# Tuning a nanobody against a DUF4258 protein

The target is a DUF4258 domain-containing protein from Bacillales, and this sequence may cover just one domain. The binding site combines several loops with neighbouring stretches of strand and helix.

Target sequence: MTTDKVLVVLKKSHELNKLKQAVTGEKGAIIAGRHTKERYSTRGYFENDISSCLLTGEIVEIKEGYNSRYKKTCRNLTVEGVDEDGNYIICIFSEISKRKNIYNVVTLMPPCDRKRFGKLVA

Starting nanobody: DVQLVESGGGLVQAGGSLGLSCAASGTIDSILIVGWYRQAPGKQREMVATSYSGGTTEYADSAKGRFTISRDNAKNTVYLQMNSLKPEDTAVYYCNYAILLPDYPVGDYWGQGTQVTVSS

In silico complex, binder last:
């Protein structure tokens, strides 16, 4: 294992711990807008599925993207784990504040493409 | 529209105590993170204490054991109890709120600051 791969693994583990602290409010926060909550509730997902995903899962992707709600470039973290019913679930978060450990929920979805992190199946 | 009202600063002798408070008012969906920062002349602003919505608190090393942050969510108020004060605690103290606004993203709000002076 090269030094670069070890550093990537350690960074992802650290980032996952930050998300775990945020979802419980222990350190930071995870927030979702009303429309986001309505969308994933229509798919049968709830807040405890986010916690389950974080406790059982791993970060599969971190990449930058523009977040129009907050009008800035944010790191987006994609986590794949298991929901409360034991099914695979993908949770995507935007990092809104690194210093305060605040994340916004972008979406919750089932994986539909195993090559990466799946596409949504309506 | 959020307003912060700070109070409690002043002059105190070394070894003494002061309590600071900061109340937030306005249209607020929820208060996520609150804290206290300070800035001494010629220095950068530094975190003193932070309170998270889940009940966890964090303190700067210089404040641990002497300062206590608390919050009253019903009153949208954060407090800082400062005991065993030292001359190096002299600074302007600022409250800081991370607030979720209705139909808006998270807002970051700062108080105007209150002077704390600790004499030898």
């Amino acid at each position: 294992m090269t030094t670069d791969k070890v550093l990537v693994v350690l960074k992802k583990s650290h980032e996952l711990n930050k998300l775990k602290q945020a979802v419980t409010g222990e350190k930071g926060a995870i927030i979702a807008g009303r429309h986001t909550k309505e969308r994933y509730s229509t798919r049968g997902y709830f807040e405890n599925d986010i916690s389950s995903c974080l406790l059982t899962g791993e970060i599969v992707e971190i990449k930058e993207g523009y977040n129009s709600r907050y009008k800035k470039t944010c790191r987006n973290l994609t986590v794949e784990g298991v929901d409360e019913d034991g099914n695979y679930i993908i949770c995507i978060f935007s990092e809104i504040s690194k210093r305060k450990n605040i994340y916004n929920v972008v979406t919750l979805m089932p994986p539909c493409d195993r090559k990466r992190f799946g596409k949504l199946v309506a | 529209d959020v307003q912060l009202v700070e109070s409690g600063g002043g002059l105190v002798q070394a070894g003494g105590s002061l309590g600071l408070s900061c109340a937030a008012s306005g249209t607020i969906d929820s208060i996520l993170i609150v804290g206290w920062y300070r800035q001494a002349p010629g220095k950068q602003r530094e975190m003193v204490a932070t309170s998270y919505s889940g009940g966890t608190t964090e303190y700067a090393d210089s404040a641990k054991g002497r300062f206590t942050i608390s919050r009253d969510n019903a009153k949208n108020t954060v407090y800082l109890q400062m005991n065993s004060l030292k001359p190096e605690d002299t600074a302007v103290y600022y409250c800081n709120y991370a607030i979720l606004l209705p139909d808006y993203p998270v807002g970051d709000y700062w108080g105007q600051g209150t002077q704390v002076t600790v004499s030898s």

Numbering is sequential along each chain, not an antibody scheme. All structures and binding effects here are computed, and only experiments could confirm them.

The starting nanobody rests its CDR2 loop against target G25 to G28. CDR1 and CDR3 cover the target's hydrophobic I31 and I102, while CDR3 also reaches Y70 and K100. Each step alters the working design, meaning the best so far. Swapped residues always belong to the binder.

## CDR2 and the neighbouring loops

Step 1 is T56→K + E58→Q. In CDR2, T56 lies against target E26 and hydrogen-bonds to its backbone, while E58 forms a salt bridge with target K27. Would these swaps improve predicted binding?

Prediction: No, a setback, and the variant has no reliable pose. Losing the acid opposite K27 while adding a positive charge nearby is a plausible cause, though the swaps cannot be separated.

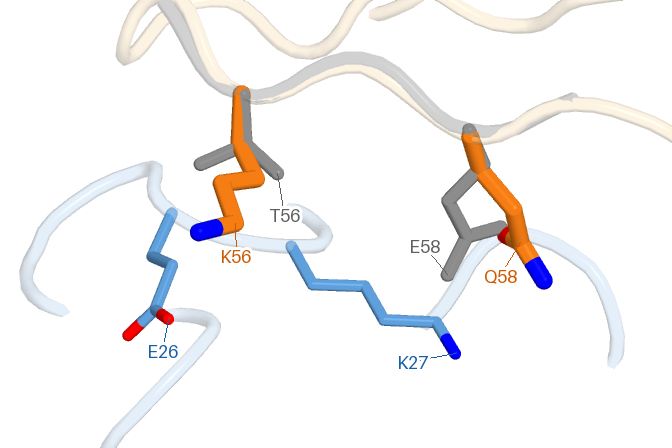
T56→K + E58→Q near target E26 and K27, overlaid on the earlier pose, with old side chains gray, new ones orange and target residues blue. Only one of the repeated predictions is pictured each time, with dashes for its possible hydrogen bonds; only those that persist from model to model count as bonds in the text.

Step 2 is G54→T. This CDR2 glycine makes a backbone-to-backbone hydrogen bond with target G25. What is the net effect on modelled binding?

Prediction: A net loss, with the binder's placement uncertain. Glycine permits close approaches and unusual backbone angles, which branched threonine probably hinders.

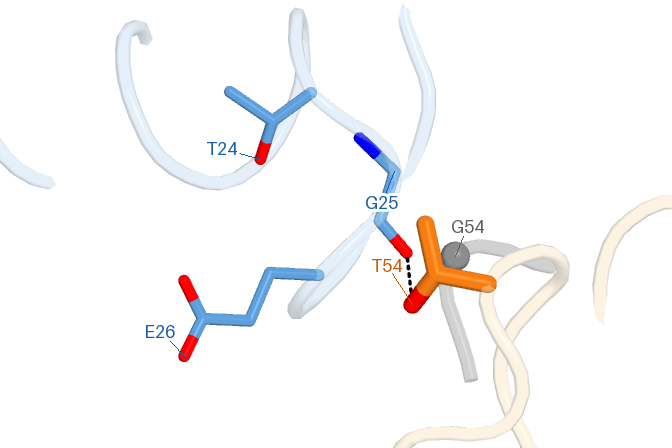
G54→T beside target T24, G25 and E26.

Step 3 is S53→I + P105→L. S53 in CDR2 only grazes target G25 and G28, and P105 in CDR3 rests on target Y70. Would these swaps be a predicted upgrade?

Prediction: Yes, an upgrade, and both are kept. I53 remains peripheral, but L105 lies against both R69 and Y70. More of CDR3 engages too: L100 meets target I31, D103 makes a backbone hydrogen bond to target R69, and Y104 meets target G33. Leucine's reach and freer backbone may let the loop settle, although I53 could contribute.

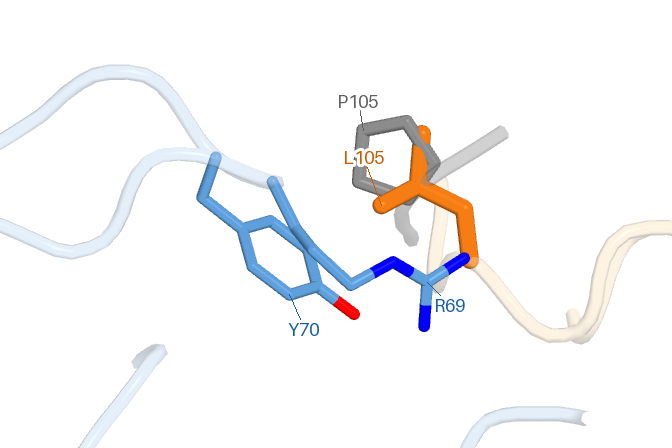
P105→L beside target R69 and Y70.

Step 4 is L32→K + G54→Q. L32 in CDR1 touches target I31, and G54 holds the backbone bond to G25. Is the pair favourable or unfavourable for predicted binding?

Prediction: Unfavourable. K32 still touches I31, and Q54 keeps the G25 bond while adding one to the E26 backbone. However, binder I33, L100 and V106 lose their packing against target K100, I31 and I102, respectively. A charge beside the hydrophobic patch, or a shifted CDR2, may cost more than the new bond returns.

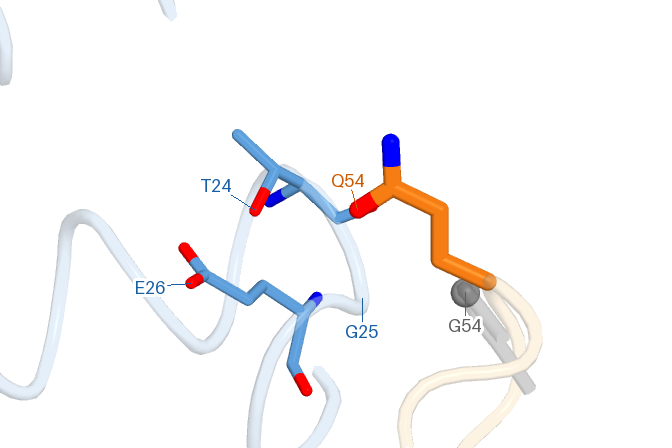
G54→Q beside target T24, G25 and E26.

Step 5 is Y52→Q + Y104→R. Y52 in CDR2 lies across target E26, K27 and G28, and Y104 rests on G33. Claim: this variant is predicted to beat the working design. Agree or disagree?

Prediction: Disagree; it is expected to bind far worse, and no dependable pose emerges. Glutamine gives up a broad ring, and arginine brings positive charge near target R34, K37 and R69. Either could be responsible.

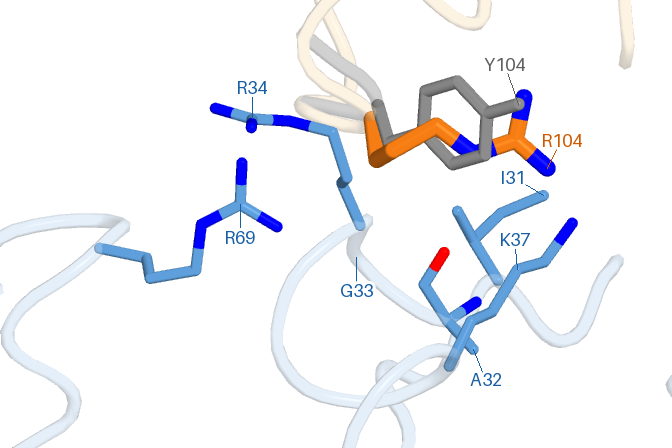
Y104→R near target G33, R34, K37 and R69, overlaid on the earlier pose.

Step 6 is T56→N alone. The threonine touches target E26 and bonds to its backbone. Would the swap improve predicted binding?

Prediction: Yes, an improvement, so N56 stays. It keeps the same contacts. Elsewhere, target R99 gains a hydrogen bond from framework Y37 and a salt bridge from binder D108, while binder V106 leaves I31. The amide may subtly reseat the binder, but the local contacts do not explain the gain.

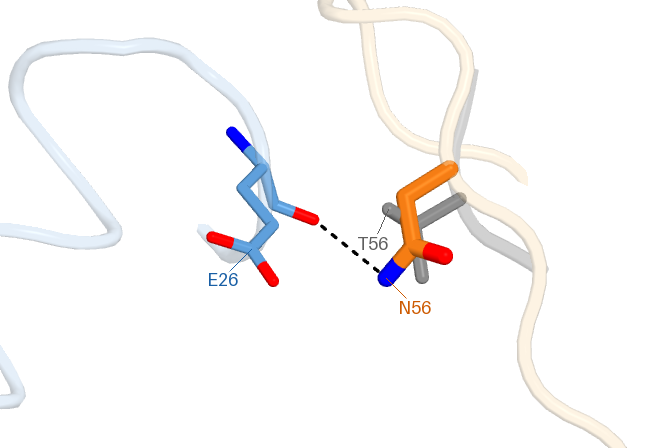
T56→N beside target E26.

## Around the hydrophobic patch and the target loops

Step 7 is L32→H + D108→E. L32 sits on target I31, and D108 in CDR3 forms salt bridges with target R99 and K100. What is the net effect on modelled binding?

Prediction: A large net loss. H32 touches A29 and I31, and E108 keeps the salt bridges. Target K100 gains contact with E108 and binder Y37 but loses binder A98. These contacts hardly explain the drop; a polar ring on the hydrophobic patch or an overlong acid may fit poorly.

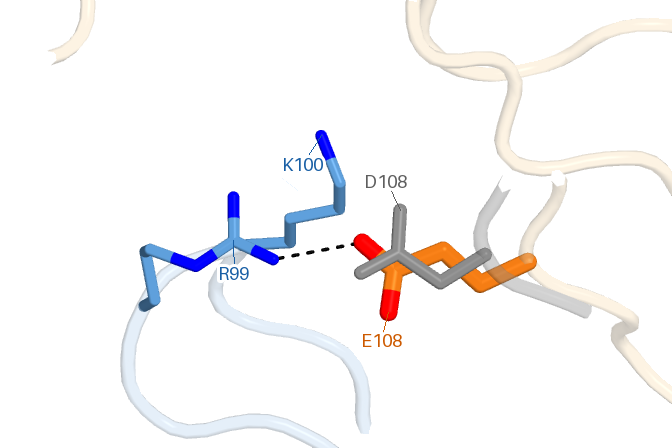
D108→E beside target R99 and K100.

Step 8 is L32→G + L100→P + V106→F. Both leucines cover target I31, while V106 touches target I102 and makes a backbone hydrogen bond to Y70. Would these swaps be a predicted upgrade?

Prediction: No, a steep downgrade. G32 has no lasting contact and P100 only brushes I31. F106 spreads over A29, I31 and I102 but lacks the Y70 bond, and contacts with target K27, R99 and K100 also suffer. One large ring apparently cannot replace the leucines, and proline may distort CDR3.

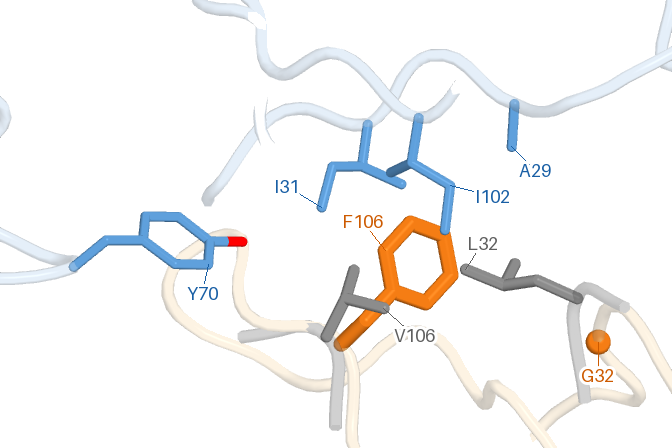
V106→F and L32→G near target A29, I31, Y70 and I102.

Step 9 is Y52→H + G54→N. Y52 spans target E26 to G28, and G54 bonds to G25. Is the pair favourable or unfavourable for predicted binding?

Prediction: Strongly unfavourable, with no trustworthy pose. A smaller, more polar ring and a side chain in place of glycine could each unsettle CDR2.

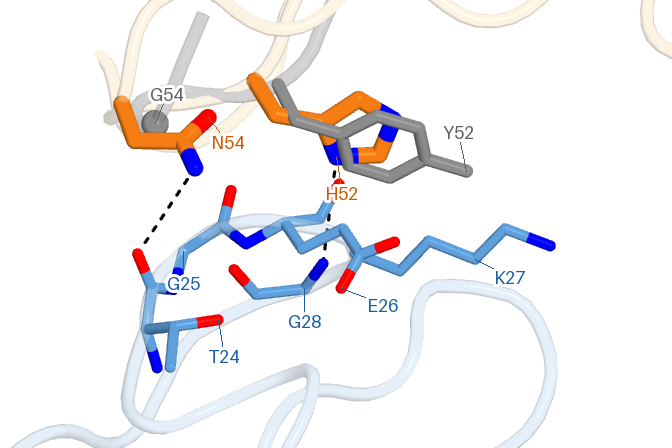
Y52→H + G54→N beside target T24 through G28.

Step 10 is L105→G. The leucine lies against target R69 and Y70. Claim: this variant is predicted to beat the working design. Agree or disagree?

Prediction: Disagree; it is expected to bind much worse. G105 scarcely reaches Y70, and V106 loses its backbone bond to that residue. Leucine probably both supplies nonpolar contact and steadies its neighbour.

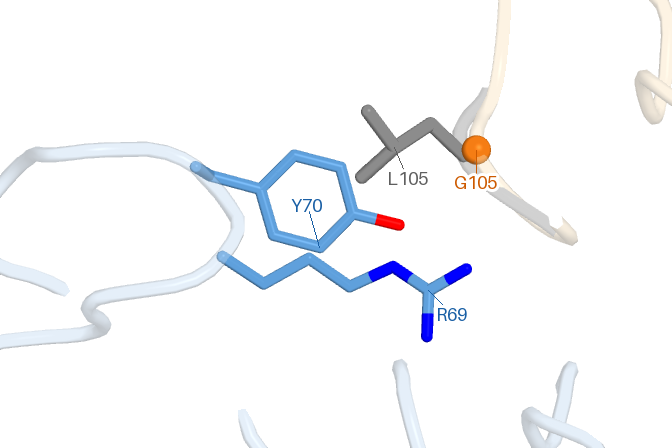
L105→G beside target R69 and Y70.

Step 11 is Y52→D alone, replacing the ring that covers target E26, K27 and G28. Would the swap improve predicted binding?

Prediction: No, a major setback, and the pose becomes unreliable. Aspartate might pair with K27, but it also neighbours acidic E26. As the glutamine and histidine variants fare badly too, tyrosine's broad face is likely what this loop needs.

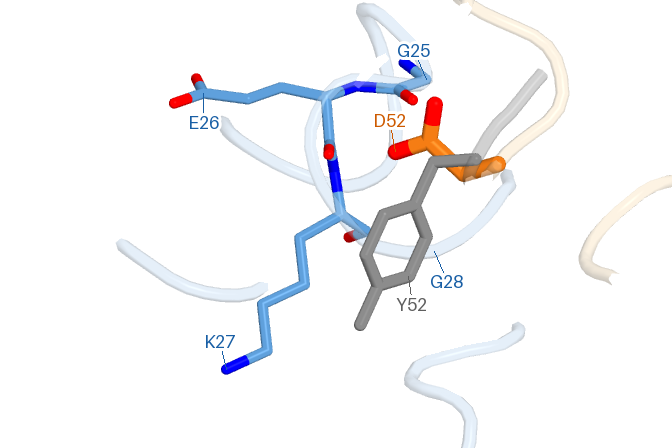
Y52→D near target G25 through G28, overlaid on the earlier pose.

## CDR1, CDR3 and the basic residues

Step 12 is S30→K + I33→V, both in CDR1. S30 makes no lasting contact, while I33 touches target G28, K100 and I102. What is the net effect on modelled binding?

Prediction: No appreciable effect, so the working design stands. K30 also stays clear of the target. V33 keeps K100 and I102 but loses G28, and binder Y37 now leans on R99. A slightly smaller hydrophobic residue seems tolerable here.

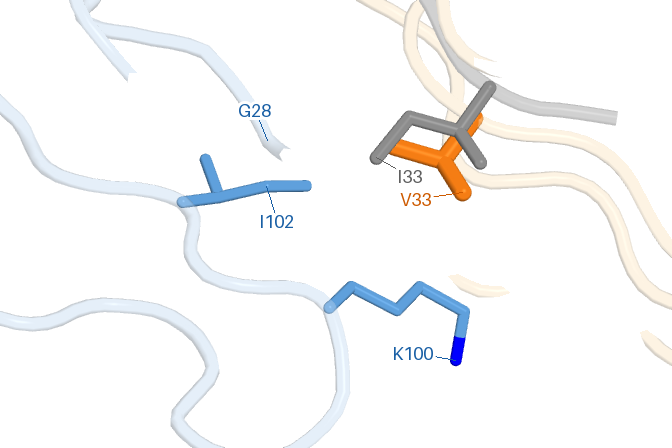
I33→V near target G28, K100 and I102.

Step 13 is Y104→W. The tyrosine rests on target G33. Would this swap be a predicted upgrade?

Prediction: No, a sharp downgrade, even though W104 touches A32 and R34 as well as G33. The contacts leave this unexplained, but the bulkier ring may fit awkwardly.

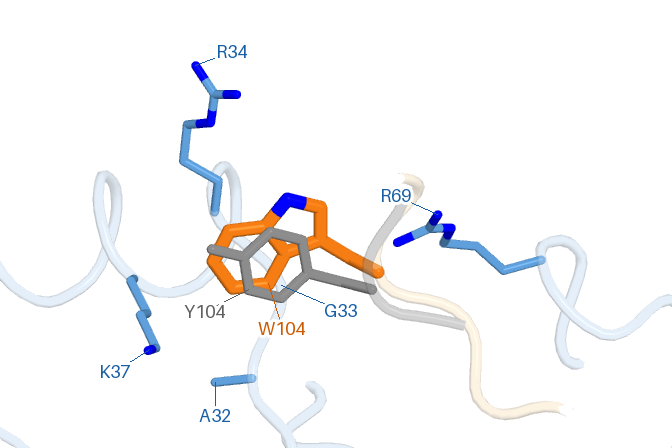
Y104→W near target A32, G33, R34, K37 and R69.

Step 14 is I33→V + N96→D + Y104→D. I33 touches target G28, K100 and I102, N96 in CDR3 hydrogen-bonds to K100, and Y104 rests on G33. Is the set favourable or unfavourable for predicted binding?

Prediction: Favourable, and all three are kept. V33 preserves the isoleucine's contacts. D96 forms salt bridges with R99 and K100, while D108 releases R99 and framework W110 settles against it. D104 still touches G33 and hydrogen-bonds to the R34 backbone. The acids plausibly complement these basic surroundings, though no swap is tested alone.

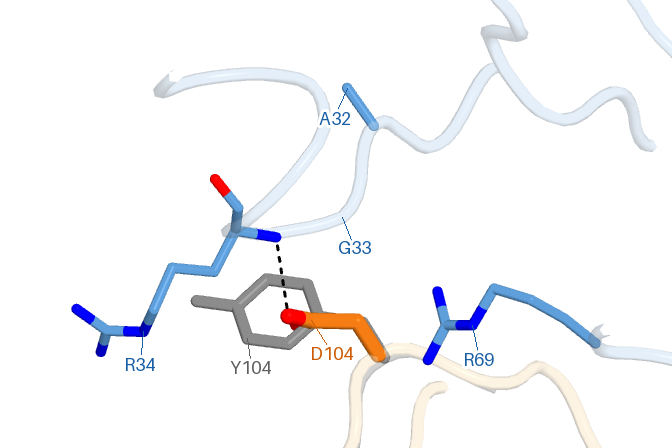
Y104→D near target A32, G33, R34 and R69.

Step 15 is D96→H + L100→V. D96 pairs with target R99 and K100, and binder L100 covers target I31. Claim: this variant is predicted to beat the working design. Agree or disagree?

Prediction: Disagree; it is expected to bind far worse, and its pose is uncertain. Histidine removes the negative charge and valine shortens the reach toward I31, so either or both may be to blame.

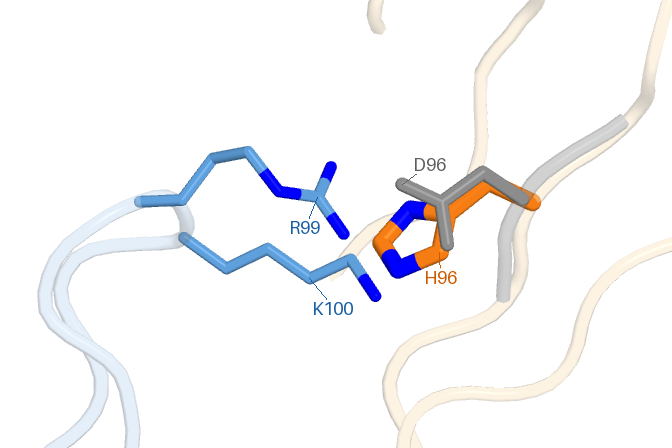
D96→H near target R99 and K100, overlaid on the earlier pose.

## The whole interface

The best design comes from step 14 and carries I33→V + S53→I + T56→N + N96→D + Y104→D + P105→L. It is predicted to bind far better than the starting nanobody, with a confidently modelled interface.

Final nanobody: DVQLVESGGGLVQAGGSLGLSCAASGTIDSILVVGWYRQAPGKQREMVATSYIGGNTEYADSAKGRFTISRDNAKNTVYLQMNSLKPEDTAVYYCDYAILLPDDLVGDYWGQGTQVTVSS

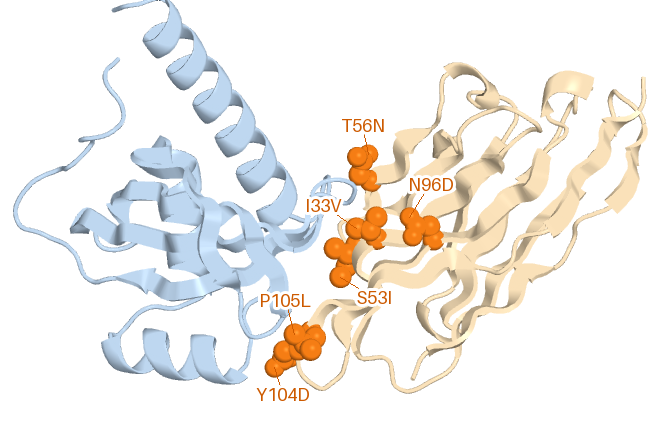
The final complex, with the target pale blue, the binder pale orange and side chains that differ from the start as orange spheres.

Against the target's G25 to G28 loop, the predictions favor binder Y52 for its broad ring, G54 for a close backbone approach, N56 for a short polar group at E26, and acidic E58 opposite K27. Over target I31 and I102, they favor aliphatic side chains: L32, L100, V106, and valine or isoleucine at 33. Binder L105 supplies the bulk needed at target R69 and Y70.

Target R99 and K100 appear to suit short acids at binder 96 and 108, flanked by framework Y37 and W110. Aspartate also fits at 104, near target R34. The predictions weigh against replacing Y52 or G54, shrinking 105 to glycine and putting tryptophan at 104. Less certainly, because those swaps come in combinations, they discourage thinning the hydrophobic cover on I31 or placing polar and positive groups there. Added contacts alone do not signal a better design.